Designing a nanobody against a DUF503 domain-containing protein

The target, a DUF503 domain-containing protein: MRMWRSYESPVFGILMLEIKVQGAKSLKDRRQVFRSLQTLLRKRWNVSVTDLGPSGSWSDLAMAVGIVGSSFDSVEDTLSDVMRFLNMKEELSEFSIVRMKREVEKYDVF

The starting nanobody, numbered sequentially along its chain: QVQLQESGGGLVQAGGSLRLSCAASGRTDGISLMAWFRQTPGKEREFVAAINWRRGRLLYADSVKGRLTISRGNAKNTVSLQMNVLKPDDTAVYYCAARVSSYSYDAFYWGQGTQVTVSS

The two are predicted to dock like this:
């Protein structure tokens, strides 16, 4: 059987994290945790990383990591690698990931 | 796969106490954190407390510190939430959660929730 498709459908993945920063004494401490994680993640993977707030909190950090790819498997594998890395950093740092949600979706653009 | 079963919810008067329990079953050897969240209708689930399993680190939302205490339960892979000096604002469905972290797998599991109602 012959099937014609001129374009791959993009696959989007997102990892949403709720993090408690231990021993934070200022907004600067929280920001430093986020910036460190953002830098480390983007150095290792082609991902977008953003701070979701809440603003004004010293110890609560919600953040998201996003990726686009051309297959479910590659996006899923990358998000799993990101989580493994974050779990390792958690062990060595004064923060804890208290909630995690991941979603992977195929998106029809045409 | 991890299954979580909450118990201990109910109706209690303001100022009273209640103890919630959650037991994890299934493939529990990779549990790295167990936590309590709560939700009122129309609002997002809110973090309450957690135990980081490896280091025994206890974590609390600022809103509950000093009144709610998370601890390991008597049975393996069990956590409790002792709730003291309860207020009507503590009324919510309380969810147990577990994070599983293994070499090839990360997942976050939820219980079905238990209702806590605090009357004035």

Nothing here has been measured: the structures and all effects on binding are predictions.

Step 1. What S to Q at position 104, in CDR3, is predicted to do to binding is weaken it. The serine only grazes target R84, and the longer glutamine finds no lasting partner, so the extra length seems to buy nothing. S104 stays.

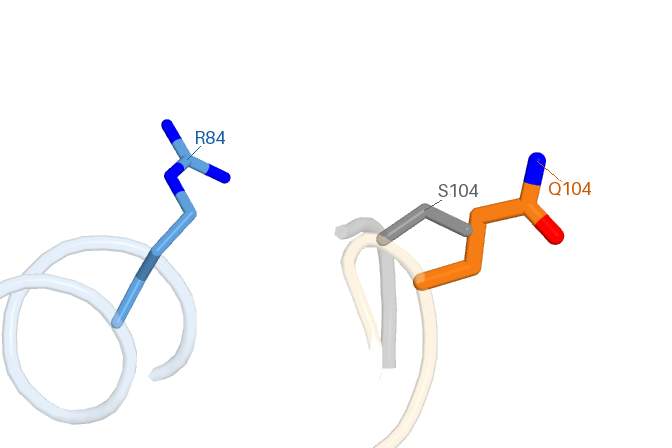
S to Q at binder position 104 beside target R84, with the old side chain gray, the new one orange and target residues blue. Throughout, dashed lines are the polar contacts of just the one model drawn; the description keeps to bonds found in a majority of the models.

Step 2. With S to E at position 101, in CDR3, predicted binding appears essentially unaffected. Both residues hydrogen-bond to target N87. The glutamate also rests against it, and binder S104 gains a backbone hydrogen bond to target S80, but the new negative charge sits near target E90. These effects may cancel, and S101 stays.

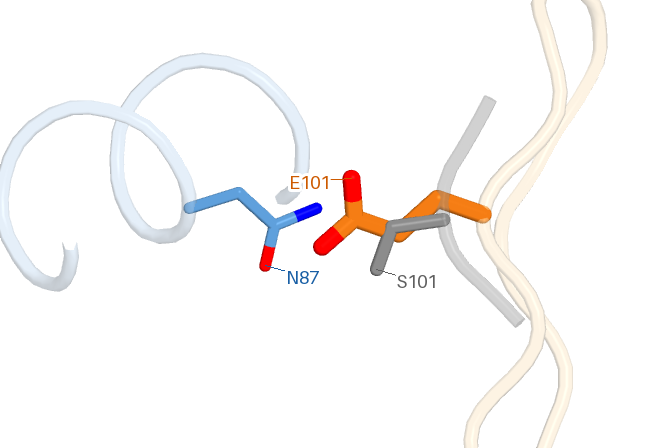
S to E at binder position 101, with target N87.

Step 3. The variant with L to T at position 33, in CDR1, is predicted to bind far less avidly than the running best. The leucine makes only glancing contact with target I97 and V98, yet with threonine the model cannot place the binder reliably. Perhaps the shorter, more polar residue leaves a hydrophobic space unfilled. L33 stays.

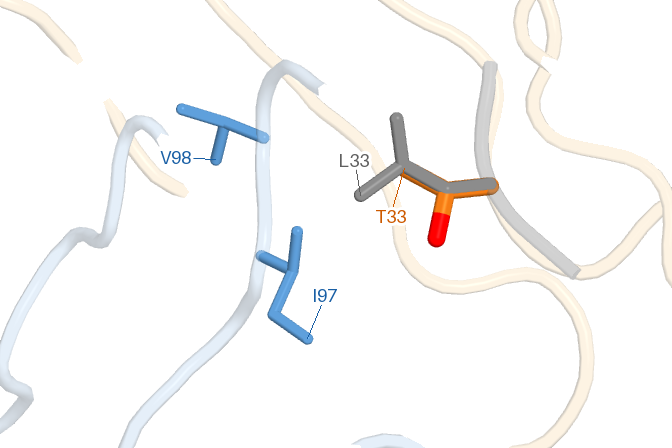
L to T at binder position 33, laid onto the earlier design's pose, with target I97 and V98.

Step 4. In silico, R to K at position 55 in CDR2, together with Y to G at 103, S to G at 104 and Y to L at 105 in CDR3, should raise affinity greatly. Where the arginine brushed target E91 and S93, the lysine hydrogen-bonds to the backbone of target E90 and S93. Binder G103 keeps the backbone bond to target R84, which needs no tyrosine ring, and G104 makes one to target R102. Binder L105 lightly meets target S80 and R102, where the tyrosine had no steady partner, and binder N52 gains a hydrogen bond to target S96. The glycines may let the loop settle closer, but no replacement can be credited alone. All four enter the running best.

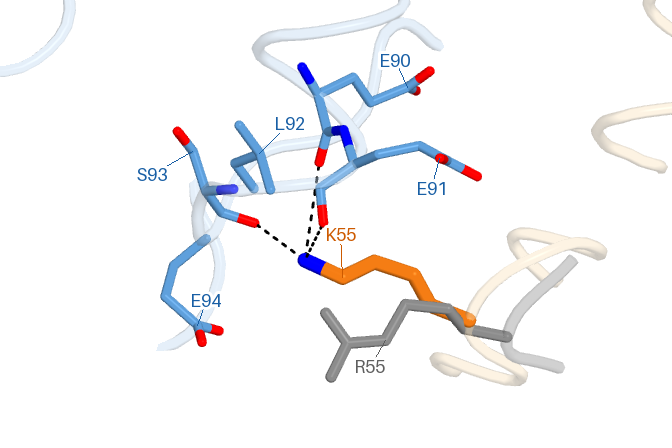
R to K at binder position 55, with target E90 through E94.

Step 5. In this model, G to F at position 104 appears to leave the binder much worse at binding. The residue's backbone hydrogen bond moves from target R102 to S80. Binder L105 settles against both, but binder L59 loses target Q22. As with glutamine earlier, a larger side chain seems unwelcome here, perhaps because it shifts the loop. G104 stays.

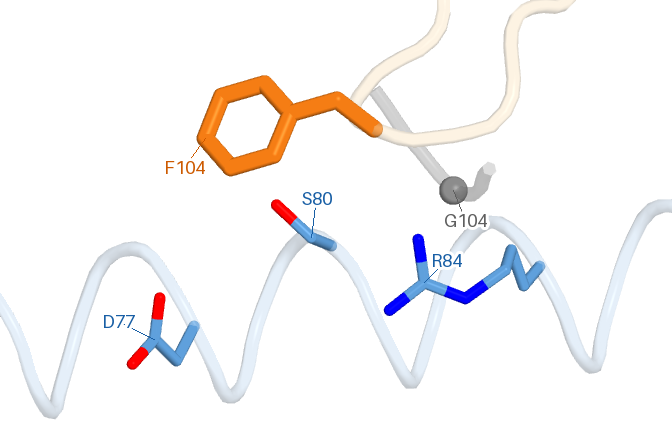
G to F at binder position 104, the old binder laid onto the new pose, with target D77, S80 and R84.

Step 6. With L to Y at position 33, L to V at 58, L to W at 59 and F to S at 108, the binder's predicted hold loosens sharply. In the running best, L33 lies against target V98, CDR2's L58 skims target Q22, L59 covers target K20 and Q22, and CDR3's F108 spans target V98, R99 and M100. The variant has no dependable pose, so the damage cannot be apportioned. None is kept.

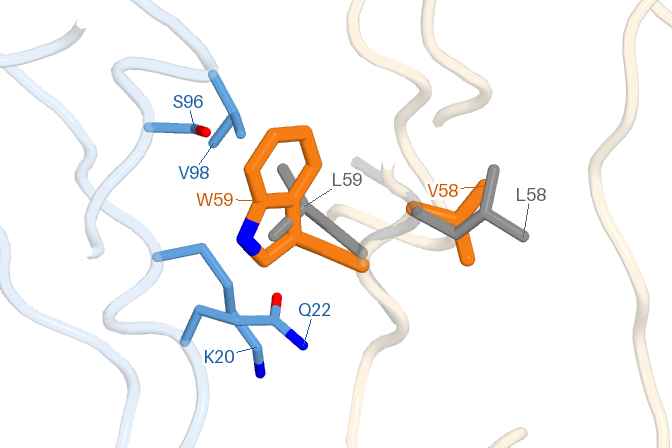
L to W at binder position 59 and L to V at 58, laid onto the earlier design's pose, with target K20, Q22, S96 and V98.

Step 7. What L to Y at position 33 does alone is weaken predicted binding severely. Leucine fits against target V98, whereas tyrosine leaves the docking uncertain, so this replacement could by itself account for step 6. With threonine also disfavored, the site seems to need a medium-sized aliphatic side chain. L33 stays.

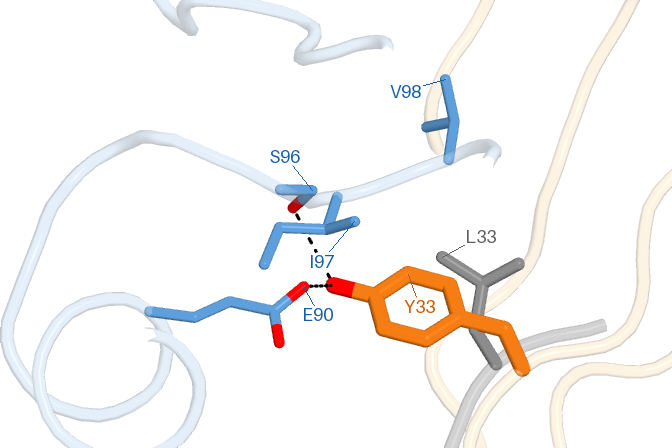
L to Y at binder position 33, with target E90, S96, I97 and V98.

Step 8. In the presence of D to E at position 106, in CDR3, modelled binding appears greatly diminished. The aspartate lies against target M83 and M100 and hydrogen-bonds to target N87. Glutamate touches the same residues but loses that bond, probably leaving an uncompensated charge beside the methionines. D106 stays.

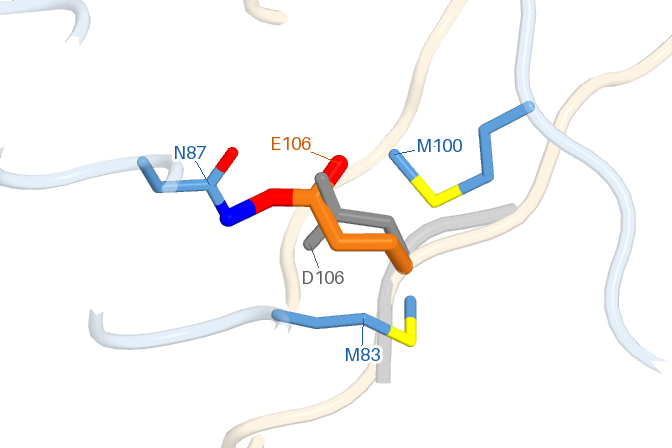
D to E at binder position 106, with target M83, N87 and M100.

Step 9. The variant with L to Y at position 33, R to L at 57, R to Y at 99 and F to T at 108 is expected to bind far less avidly than the running best. No reliable complex emerges. The replacements remove the charges behind the salt bridges from binder R57 (CDR2) to target E94 and from binder R99 (CDR3) to target E90, along with the ring of binder F108. But Y33 alone is enough to unsettle the pose, so we learn little about the others. All are dropped.

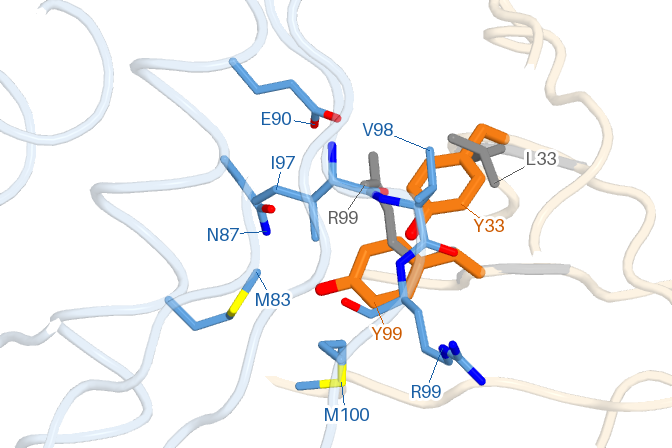
L to Y at binder position 33 and R to Y at 99, laid onto the earlier design's pose, with target M83, N87, E90 and I97 through M100.

Step 10. In silico, A to Y at position 107, in CDR3, should raise affinity. Neither residue steadily touches the target, so the effect is presumably indirect, perhaps through loop shape. Binder K55 gains hydrogen bonds to target Q22 and the backbone of target F95, the backbone bond of binder G104 moves from target R102 to N87, and binder D106 loses target M83. Y107 joins the running best.

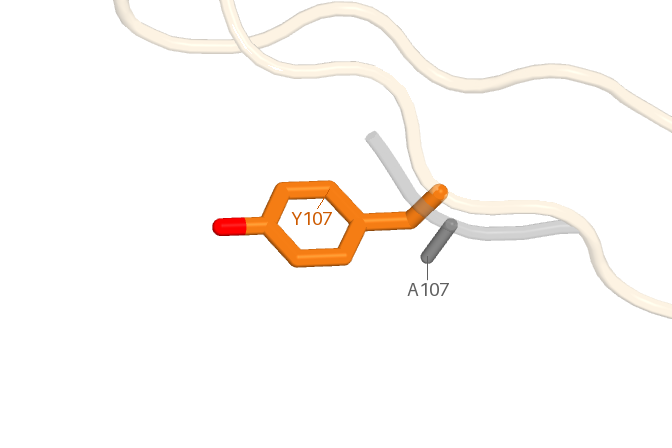
A to Y at binder position 107, with no target residue close enough to be drawn.

Step 11. In this model, L to K at position 105 appears to leave the binder much worse at binding. The leucine now nestles against S80, M83 and R84 on a target helix. Lysine gives that up and lies against target R102, where the like charges probably repel. Binder K55 also trades its bonds to target Q22, E90 and S93 for one to the E91 backbone. L105 stays.

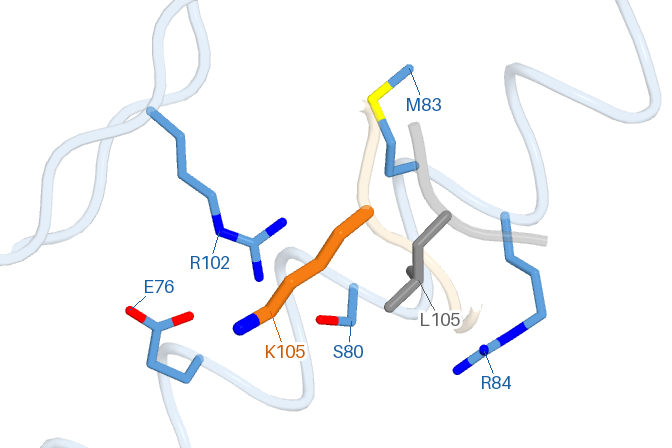
L to K at binder position 105, with target E76, S80, M83, R84 and R102.

Step 12. With K to R at position 55, G to Y at 103, G to S at 104 and F to W at 108, the predicted hold loosens drastically. The model finds no trustworthy placement, putting in doubt binder K55's hydrogen bonds, the glycines' backbone bonds to target R84 and N87, and binder F108's contact with target I97 through M100. The first three replacements restore residues of the starting design, which does dock, so the bulky tryptophan is a suspect, though untested alone. None is kept.

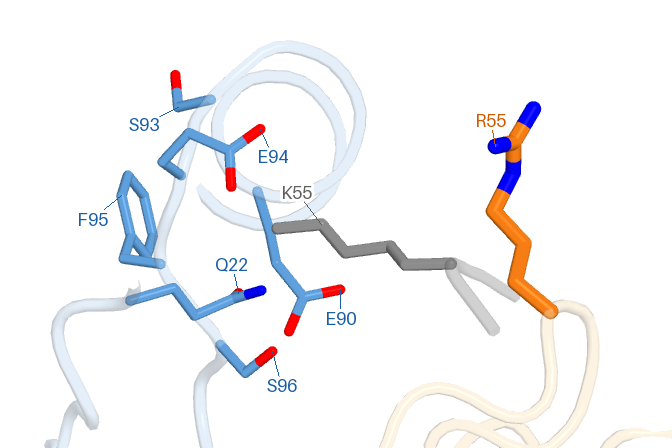
K to R at binder position 55, laid onto the earlier design's pose, with target Q22, E90 and S93 through S96.

Step 13. What L to S at position 105 does to computed binding is weaken it. Serine hydrogen-bonds to target S80 but gives up the leucine's broad contact with target S80, M83 and R84, while binder K55 and L59 both lose target Q22. The penalty is milder than with lysine, suggesting that lost nonpolar contact costs something and a positive charge costs more. L105 stays.

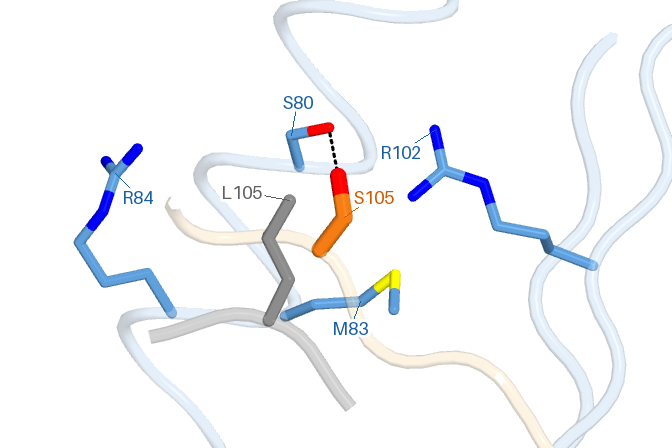
L to S at binder position 105, with target S80, M83, R84 and R102.

Step 14. In the presence of D to L at position 106, predicted binding appears enhanced. The aspartate's hydrogen bond to target N87 goes, but leucine fits against target N87, I97 and M100, and binder N52 gains a hydrogen bond to target E90. Read with step 8, this looks like a largely hydrophobic site that tolerates a carboxylate only when it is hydrogen-bonded. L106 joins the running best.

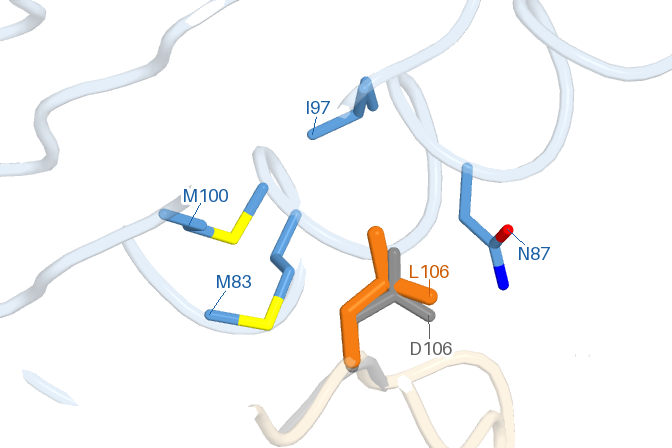
D to L at binder position 106, with target M83, N87, I97 and M100.

Step 15. The variant with F to A at position 108 is predicted to bind far less avidly than the running best. The phenylalanine lies along the target strand from I97 to M100, and with only a methyl group there the binder has no convincing pose. The ring appears to be an anchor, and F108 stays.

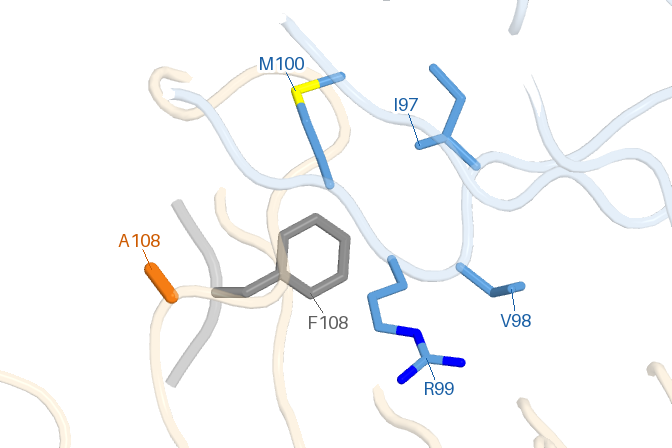
F to A at binder position 108, laid onto the earlier design's pose, with target I97 through M100.

Step 16. In silico, A to L at position 50, in CDR2, should lower affinity substantially. Alanine just reaches target V98, while leucine presses against target K20 and V98. Binder K55 meanwhile loses its bond to target Q22 and its close fit against target E90, so the added bulk may push CDR2 out of position. A50 stays.

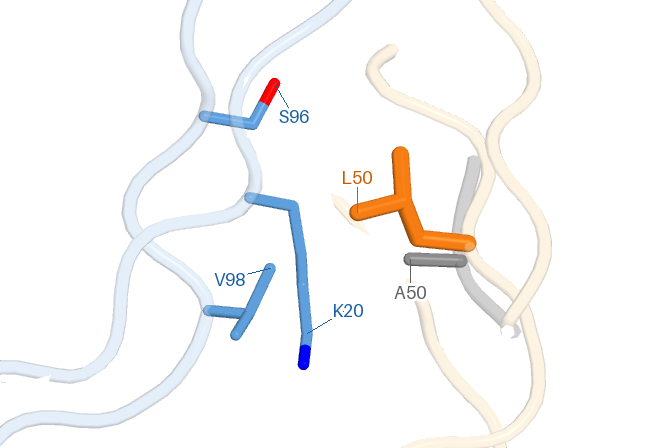
A to L at binder position 50, with target K20, S96 and V98.

The best design overall, predicted to bind far better than the start, carries K55, G103, G104, L105, L106 and Y107: QVQLQESGGGLVQAGGSLRLSCAASGRTDGISLMAWFRQTPGKEREFVAAINWRKGRLLYADSVKGRLTISRGNAKNTVSLQMNVLKPDDTAVYYCAARVSSGGLLYFYWGQGTQVTVSS

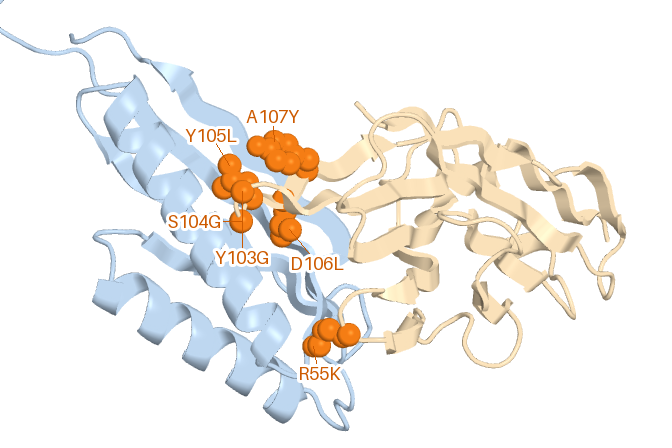
The final complex, target pale blue and binder pale orange, with side chains that differ from the start as orange spheres.

For this target, the predictions favor hydrophobic cover over its I97 to M100 strand and the neighboring helix. That means phenylalanine at binder position 108 and leucine at 33, 105 and 106, with framework F37, F47 and W110 also meeting the strand. Around this core, the favored design places positive side chains by the target's acidic stretch: binder R54 and R99 pair with target E90, binder R57 pairs with target E94, and binder K55 bonds to the nearby backbone, though none of these is tested alone. Small residues seem to suit binder positions 50 and 104, the glycines at 103 and 104 reach the helix through their backbones, and tyrosine at 107 appears to help indirectly. The predictions disfavor threonine or tyrosine at binder position 33, bulk at 50 or 104, serine and especially lysine at 105, glutamate at 106 and loss of the ring at 108.